User: The target is an Impact N-terminal domain-containing protein from Mesangiospermae: MVTASSSTNNAGAFTTIKERVTFEREIKKSRFIAIAGPISDERSAHSFLSEFRDPRATHNCWAYKVGDQYRSNDDGEPSSTAGKPIHSAIVSSGIDRVMVVVIRYFGGIKLGSGGLVRAYGGVAAECLKNAPTCLVKSKVRDYLLGIFVAYSTNFICILRKMFCMLWRIFYFFAFYCAIH
The starting nanobody, numbered sequentially, is: EVQLVESGGGVVQPGRSLRLSCAASGFRLKIFNSHWVRQAPGKGLEWIGNIDGDGTTNYNPSLKSLVTISRDDSTNTLYLQMNSLRAEDTAIYYCARSLISSSDYRLYLSSINSWGKGTLVTVSS

In silico complex, binder last:
């Protein structure tokens, strides 16, 4: 991804969701329930789906994103009318390591493919808009920050370097005196 | 259809304890944020506390030592345990559900979309 020199220390950092968030909206008598929550990998995404899907619902559509890895599912809605819109909402939100399940209870009024795209995308987007998030720093950045703290603010590190310098000066002086 | 039905209210003596129940149907309590709210005679609504889908509870600081909110997911039932009841605890007690969750639980009151009919608790000798 971005390795730009001005922001290279942010490489691998990502914004994730702090807690599970739920949002419900009714559209043309259909109930759409979005459930967004943290995941770490594909296995946890499937566990999330298993926990929150409702077998009584008409559709249990979903998407998740873990870095560059993503998947989505229309669960019986027309192709690309549910899973893709949910995934697009995740990408637009800037939230990573997140799963969104959108449960639909059909209300008797068809929405059409355009209506479905707007419904699934919109309810997912609104759910994610209200989600509390946190920034997770990359391991590389954390390591570099640790070095900077030790080096730049390091009263102890400066003292050790000065001590090592003084010891080397003393050693050279002692060596010089021994020769002469 | 989303329904919330409170029960367990009645007349109770000061100093005693009381447990209220709220049977939820049409949705799963573990998915939404659910609340207990009360209204004393002639007063406005007072938020008691909530329980989120993960089971985390938050309480009105003035009531925190007197109340406990819990949930049974197998029966889809929300509970309010109240201890050391006083006359000022006389109120209609409601359970309620929010449309959305948030870390700022006080904003949930504006997002409440479903209320029970309430159960009256009267604390008197």
């Amino acid at each position: 991804m971005v390795t730009a020199s001005s922001s290279t220390n942010n490489a691998g950092a990502f914004t994730t969701i702090k807690e599970r968030v739920t949002f419900e909206r009714e559209i043309k008598k259909s109930r759409f329930i979005a459930i967004a929550g943290p995941i770490s990998d594909e296995r946890s995404a499937h566990s999330f789906l298993s926990e929150f899907r409702d077998p009584r619902a008409t559709h249990n559509c979903w998407a998740y994103k873990v870095g560059d890895q993503y998947r989505s599912n229309d669960d019986g809605e027309p192709s690309s009318t549910a899973g893709k819109p949910i995934h697009s909402a995740i990408v637009s939100s800037g939230i990573d390591r997140v799963m969104v399940v959108v449960i639909r209870y059909f209300g008797g009024i068809k929405l059409g493919s355009g209506g479905l795209v707007r419904a699934y995308g919109g309810v997912a987007a609104e759910c994610l808009k209200n989600a509390p998030t946190c920034l997770v720093k990359s391991k590389v950045r954390d390591y570099l920050l640790g070095i900077f703290v030790a080096y730049s603010t390091n009263f102890i590190c400066i003292l050790r370097k000065m001590f090592c310098m003084l010891w080397r000066i003393f050693y050279f002086f002692a060596f010089y005196c021994a020769i002469h | 259809e989303v329904q919330l039905v409170e029960s367990g209210g009645g007349v109770v003596q000061p100093g005693r304890s009381l447990r209220l129940s709220c049977a939820a149907s049409g949705f799963r309590l573990k998915i939404f944020n659910s609340h207990w709210v009360r209204q004393a005679p002639g007063k406005g609504l007072e938020w008691i506390g909530n329980i989120d889908g993960d089971g985390t509870t938050n309480y009105n600081p003035s009531l925190k030592s007197l109340v406990t909110i819990s949930r049974d997911d197998s029966t889809n039932t929300l509970y309010l345990q109240m201890n050391s009841l006083r006359a000022e605890d006389t109120a209609i007690y409601y359970c309620a559900r929010s449309l959305i969750s948030s870390s700022d639980y006080r904003l949930y009151l504006s997002s409440i979309n479903s209320w029970g009919k309430g159960t009256l608790v009267t604390v008197s000798s």

Expert: Every structure and outcome here is a computed prediction, not an experimental measurement.

User: The first trial swaps F32->G + G53->Y + I100->Y in the binder. What happens?

Expert: F32 rests on target T22, E24 and I33, G53's backbone hydrogen-bonds to target R20, and I100 touches target F23 and N130. The predicted effect is strongly negative, with no reliable binding position. Losing the ring at 32 may empty a packing site, though any of the swaps could contribute. The starting design remains the template.

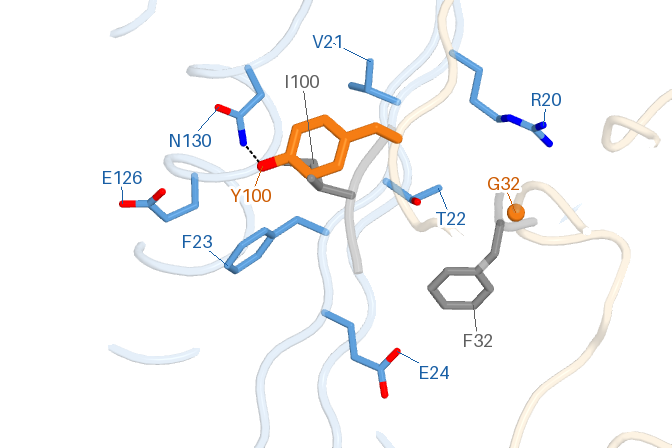
I100->Y and F32->G appear near target T22, F23, E24 and N130, with old side chains gray, new ones orange and target residues blue. Only one of the repeated predictions is pictured each time, with dashes for its possible hydrogen bonds; the text goes by what most predictions agree on, which may be fewer bonds.

User: What about I31->F + G53->N + L99->G?

Expert: I31 packs against target I35 and F52, and its backbone bonds to T22. G53 bonds to target R20, while L99 grazes target T22 to E24. This is predicted to be very harmful. No dependable complex emerges, so contacts cannot explain why.

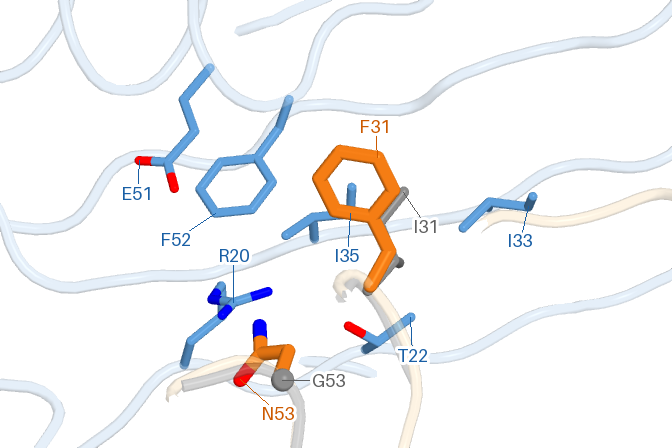
I31->F and G53->N are overlaid on the earlier pose, near target R20, I35 and F52.

User: And I31->T + G53->W + S101->H?

Expert: I31 and G53 have those same contacts, and S101 pairs backbones with target T22. The swaps are predicted to diminish binding sharply, leaving the placement uncertain. Threonine may be too polar for the greasy patch at target I35 and F52, and tryptophan may crowd its neighbors.

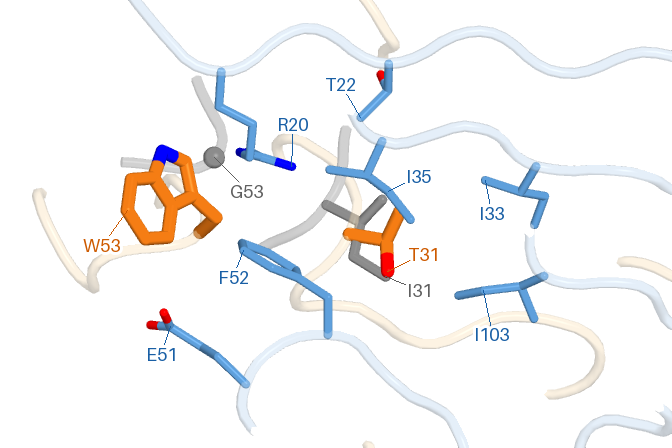
I31->T and G53->W are shown with target R20, I35 and F52.

User: How does I31->F + N33->Y + L99->G fare?

Expert: I31 sits on that patch, N33 has no lasting contact, and L99 only skims the target. This is predicted to be helpful and becomes the template.

The binder shifts. F31 additionally reaches target D54 and I103, Y33 lies against target R20 and bonds to its backbone, and G99 pairs backbones with target T22. Binder D52 gains a salt bridge to target R20, although binder R28 and K30 lose hydrogen bonds. Since the second trial shares two of these swaps, the difference likely comes from adding Y33 or keeping G53.

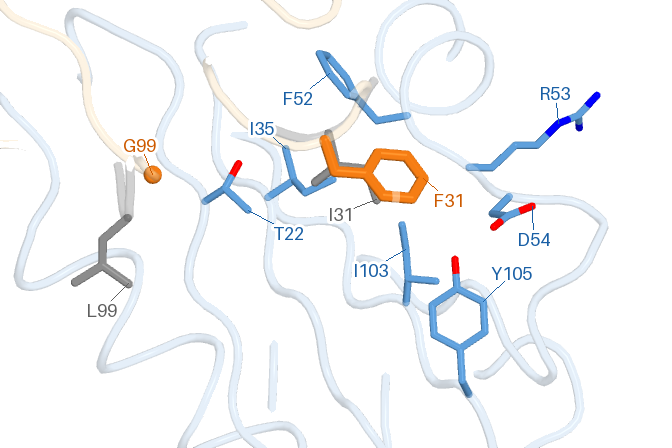
I31->F and L99->G appear near target T22, I35, F52 and I103, with the old binder overlaid on the new pose.

User: What does R28->M + F31->Y + D54->R do?

Expert: R28 lies near the similarly charged target R56, F31 occupies the greasy patch, and binder D54 brushes target E51. The predicted effect is negative. M28 makes little contact, Y31 bonds to target F52's backbone, and R54 forms a salt bridge with target E51. However, binder D52 loses its bridge to target R20, which may outweigh those gains.

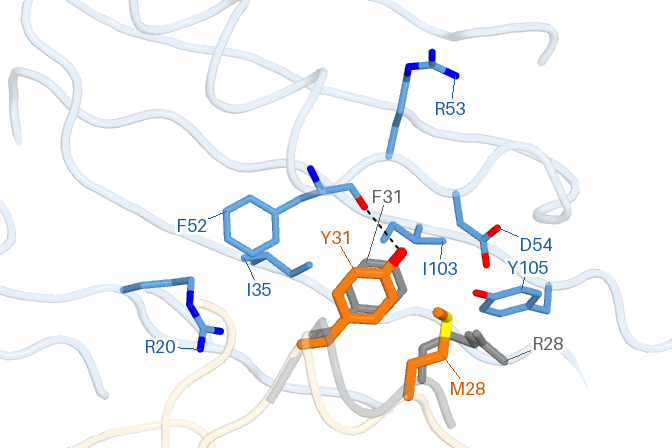
F31->Y and R28->M are shown with target I35, F52, D54 and Y105.

User: And S34->A + G53->N?

Expert: S34 has no stable contact, and G53 now only grazes target R20 and E51. The pair is predicted to boost binding and joins the template. N53 settles against target F52, and binder K30 gains a salt bridge to target E51, plausibly explaining the gain. A34 stays off the target, so any contribution is probably indirect. With N53 accommodated here, Y33 looks more like what the second trial lacks.

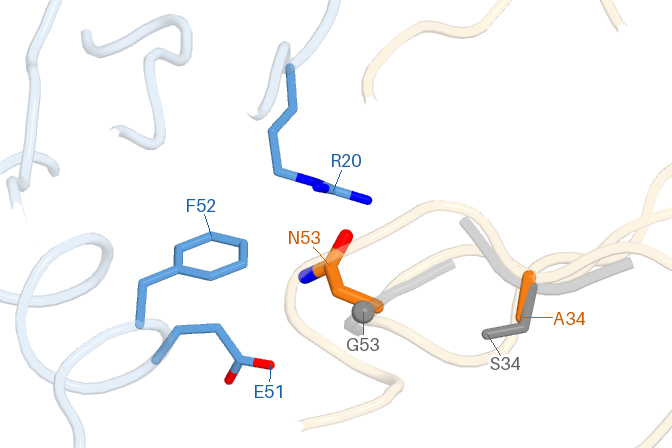
G53->N and S34->A appear with target R20, E51 and F52.

User: What about G26->L + K30->Y + I100->R?

Expert: G26's backbone bonds to target R31, K30 bridges to target E51, and I100 now touches target V21. The set is predicted to be harmful. L26 keeps its bond, and R100 keeps its contact while bonding to target N130's backbone. Y30 leans on target E51 and F52 but replaces the salt bridge with a hydrogen bond, possibly a poor trade.

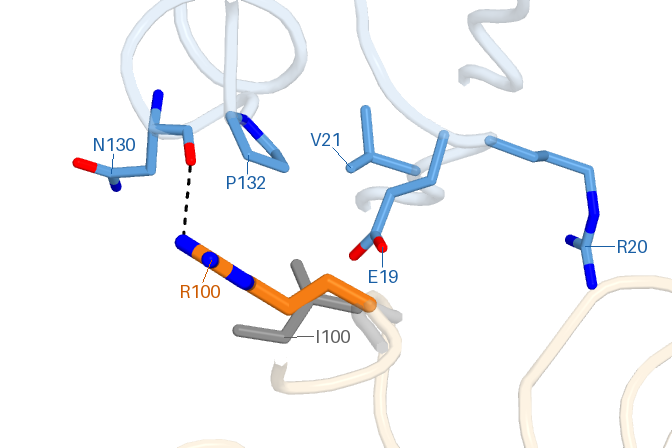
I100->R is shown near target V21, N130 and P132.

User: How about K30->R + D52->R + N53->G?

Expert: K30 and D52 bridge to target E51 and R20 respectively, and N53 touches target F52. The predicted effect is strongly negative. R30 bonds to the backbone of target E51 and R53, while R52 and G53 hardly make contact. Losing both bridges and putting a positive charge near target R20 probably hurts.

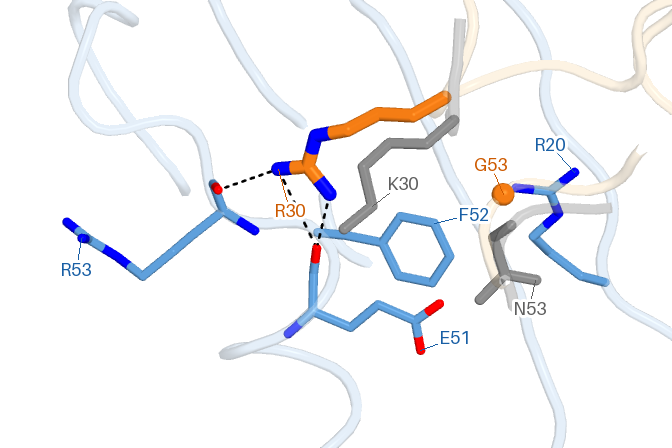
K30->R and N53->G appear beside target R20, E51, F52 and R53.

User: What happens with F31->T + G99->L + S101->Y?

Expert: F31 covers the greasy patch, G99 pairs with target T22, and S101 brushes target E19. This is predicted to diminish binding greatly, and the nanobody finds no convincing position. Threonine again may cover the patch poorly, while bulk in the CDR3 loop may hinder backbone pairing.

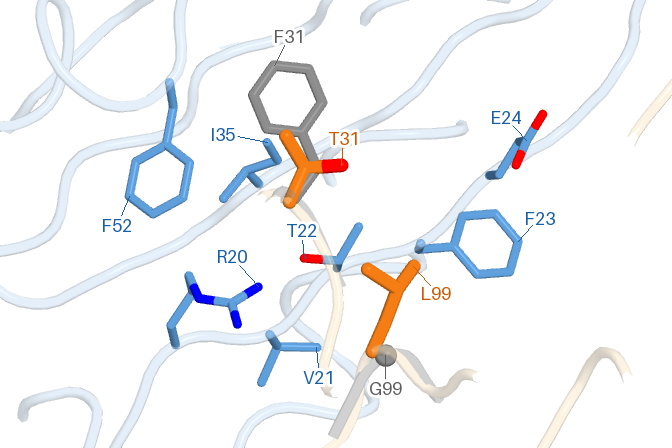
F31->T and G99->L are overlaid on the earlier pose, near target T22, I35 and F52.

User: And F32->Y + D52->T + G99->Y?

Expert: F32 rests on target T22 and I33, D52 bridges to target R20, and G99 bonds to target T22. These swaps are predicted to be very harmful, with no trustworthy arrangement. Removing the charge at 52 or crowding position 99 could be responsible, and Y32 cannot be judged separately.

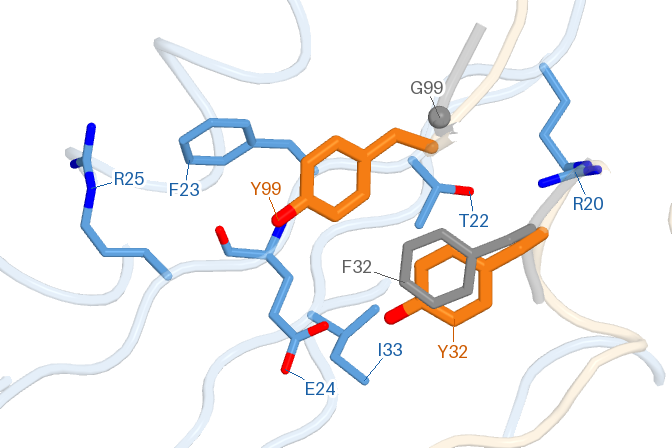
G99->Y and F32->Y are overlaid on the earlier pose, near target T22, E24 and I33.

User: What about K30->Y + I100->R alone?

Expert: K30 pairs with target E51, and I100 touches target V21. The predicted effect is strongly negative. Y30 again packs against target E51 and F52 without a salt bridge, a likely cost, and R100 again reaches target N130. The milder loss with G26->L included suggests that swap partly compensates, though the contacts do not show how.

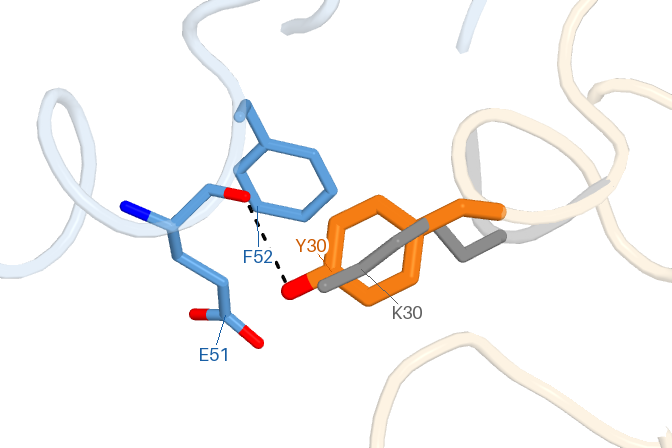
K30->Y is shown with target E51 and F52.

User: How does F31->V + F32->L + I100->H do?

Expert: F31 covers the greasy patch, F32 meets target T22 and I33, and I100 meets target V21. The trio is predicted to diminish binding severely, and no clear complex forms. Shrinking two adjacent side chains in the CDR1 loop may leave too little hydrophobic contact.

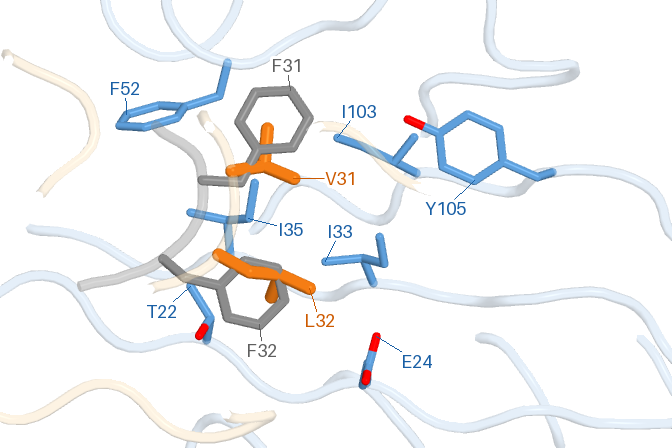
F31->V and F32->L appear near target T22, I33, I35 and F52.

User: And F31->I + Y33->N + G99->F?

Expert: F31 sits on the patch, Y33 holds target R20, and G99 pairs with target T22. This is predicted to be very harmful, leaving the position unresolved. Since the starting design accommodates I31 and N33, F99 is a natural suspect, though losing Y33 may also matter.

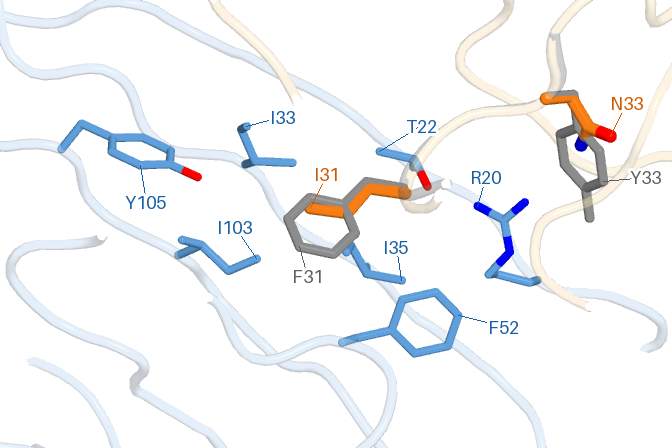
F31->I and Y33->N are overlaid on the earlier pose, near target R20, I35 and F52.

User: What does K30->A + F32->T do?

Expert: K30 bridges to target E51, and F32 lies on target T22 and I33. The predicted effect is strongly negative, without a reliable placement. Giving up a charge pair and a broad ring together probably removes too much support.

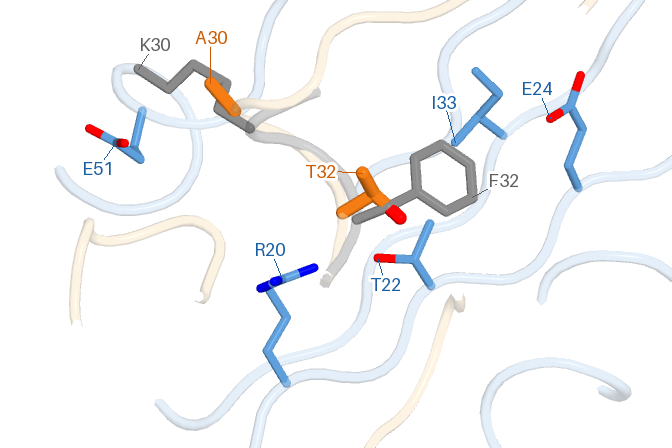
F32->T and K30->A are overlaid on the earlier pose, near target T22, I33 and E51.

User: What about F27->S + F31->I + F32->W?

Expert: F27 grazes target R31, F31 covers the patch, and F32 touches target T22 and I33. This is predicted to boost binding and becomes the template.

The binder shifts again. W32 spreads across target T22, F23 and E24, and its backbone bonds to R20. I31 packs against target I33, I35 and F52, while S27 stays peripheral. Binder R28 regains its bonds to the backbone of target F52 and R53. A larger ring beside a smaller hydrophobic residue may fit the strands better, but no swap is tested alone.

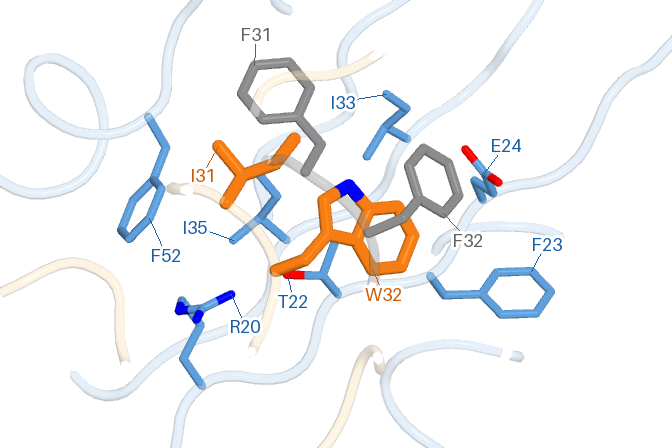
F31->I and F32->W are shown with target T22, F23, E24, I33, I35 and F52.

User: And I31->L + G99->T + S101->Y?

Expert: I31 has that packing, G99 pairs with target T22, and S101 now hydrogen-bonds to target E19. The set is predicted to be very harmful, with no settled complex. Leucine's different branching may fit poorly, or the larger CDR3 residues may disrupt those bonds.

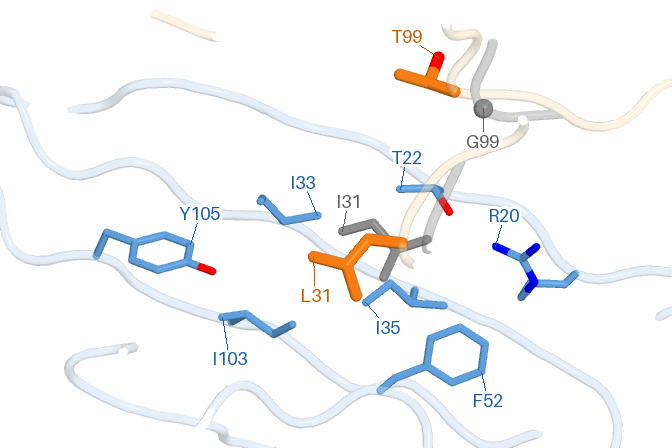
I31->L and G99->T appear near target T22, I33, I35 and F52.

User: Which design is best overall?

Expert: The current template is predicted to be far better than the start. It carries F27->S + F32->W + N33->Y + S34->A + G53->N + L99->G: EVQLVESGGGVVQPGRSLRLSCAASGSRLKIWYAHWVRQAPGKGLEWIGNIDNDGTTNYNPSLKSLVTISRDDSTNTLYLQMNSLRAEDTAIYYCARSGISSSDYRLYLSSINSWGKGTLVTVSS

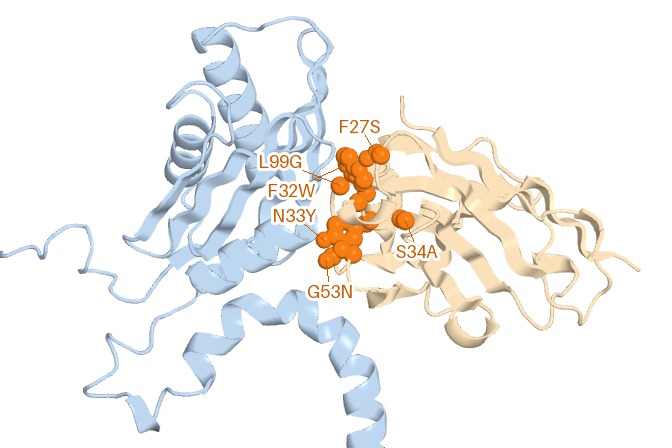
The final complex shows the target in pale blue, the binder in pale orange and side chains changed from the start as orange spheres.

User: What does this target want from a binder?

Expert: The predictions favor a hydrophobic center in CDR1: isoleucine or phenylalanine at 31 against target I35 and F52, and a large aromatic at 32 over target T22. The best design pairs I31 with W32. Around them, they favor binder Y33 and a negative D52 at target R20, a positive K30 at target E51, and N53 against target F52. In CDR3, the favored design has R97 bridging to target E24, G99 pairing backbones with target T22, I100 on target V21 and a small, polar S101 at target E19.

The predictions disfavor combinations that put polar residues at 31, shrink 32, break the salt bridges at 30 or 52, or add bulk at 99 and 101. Because swaps come in groups, these preferences are inferences, and each depends on its neighbors.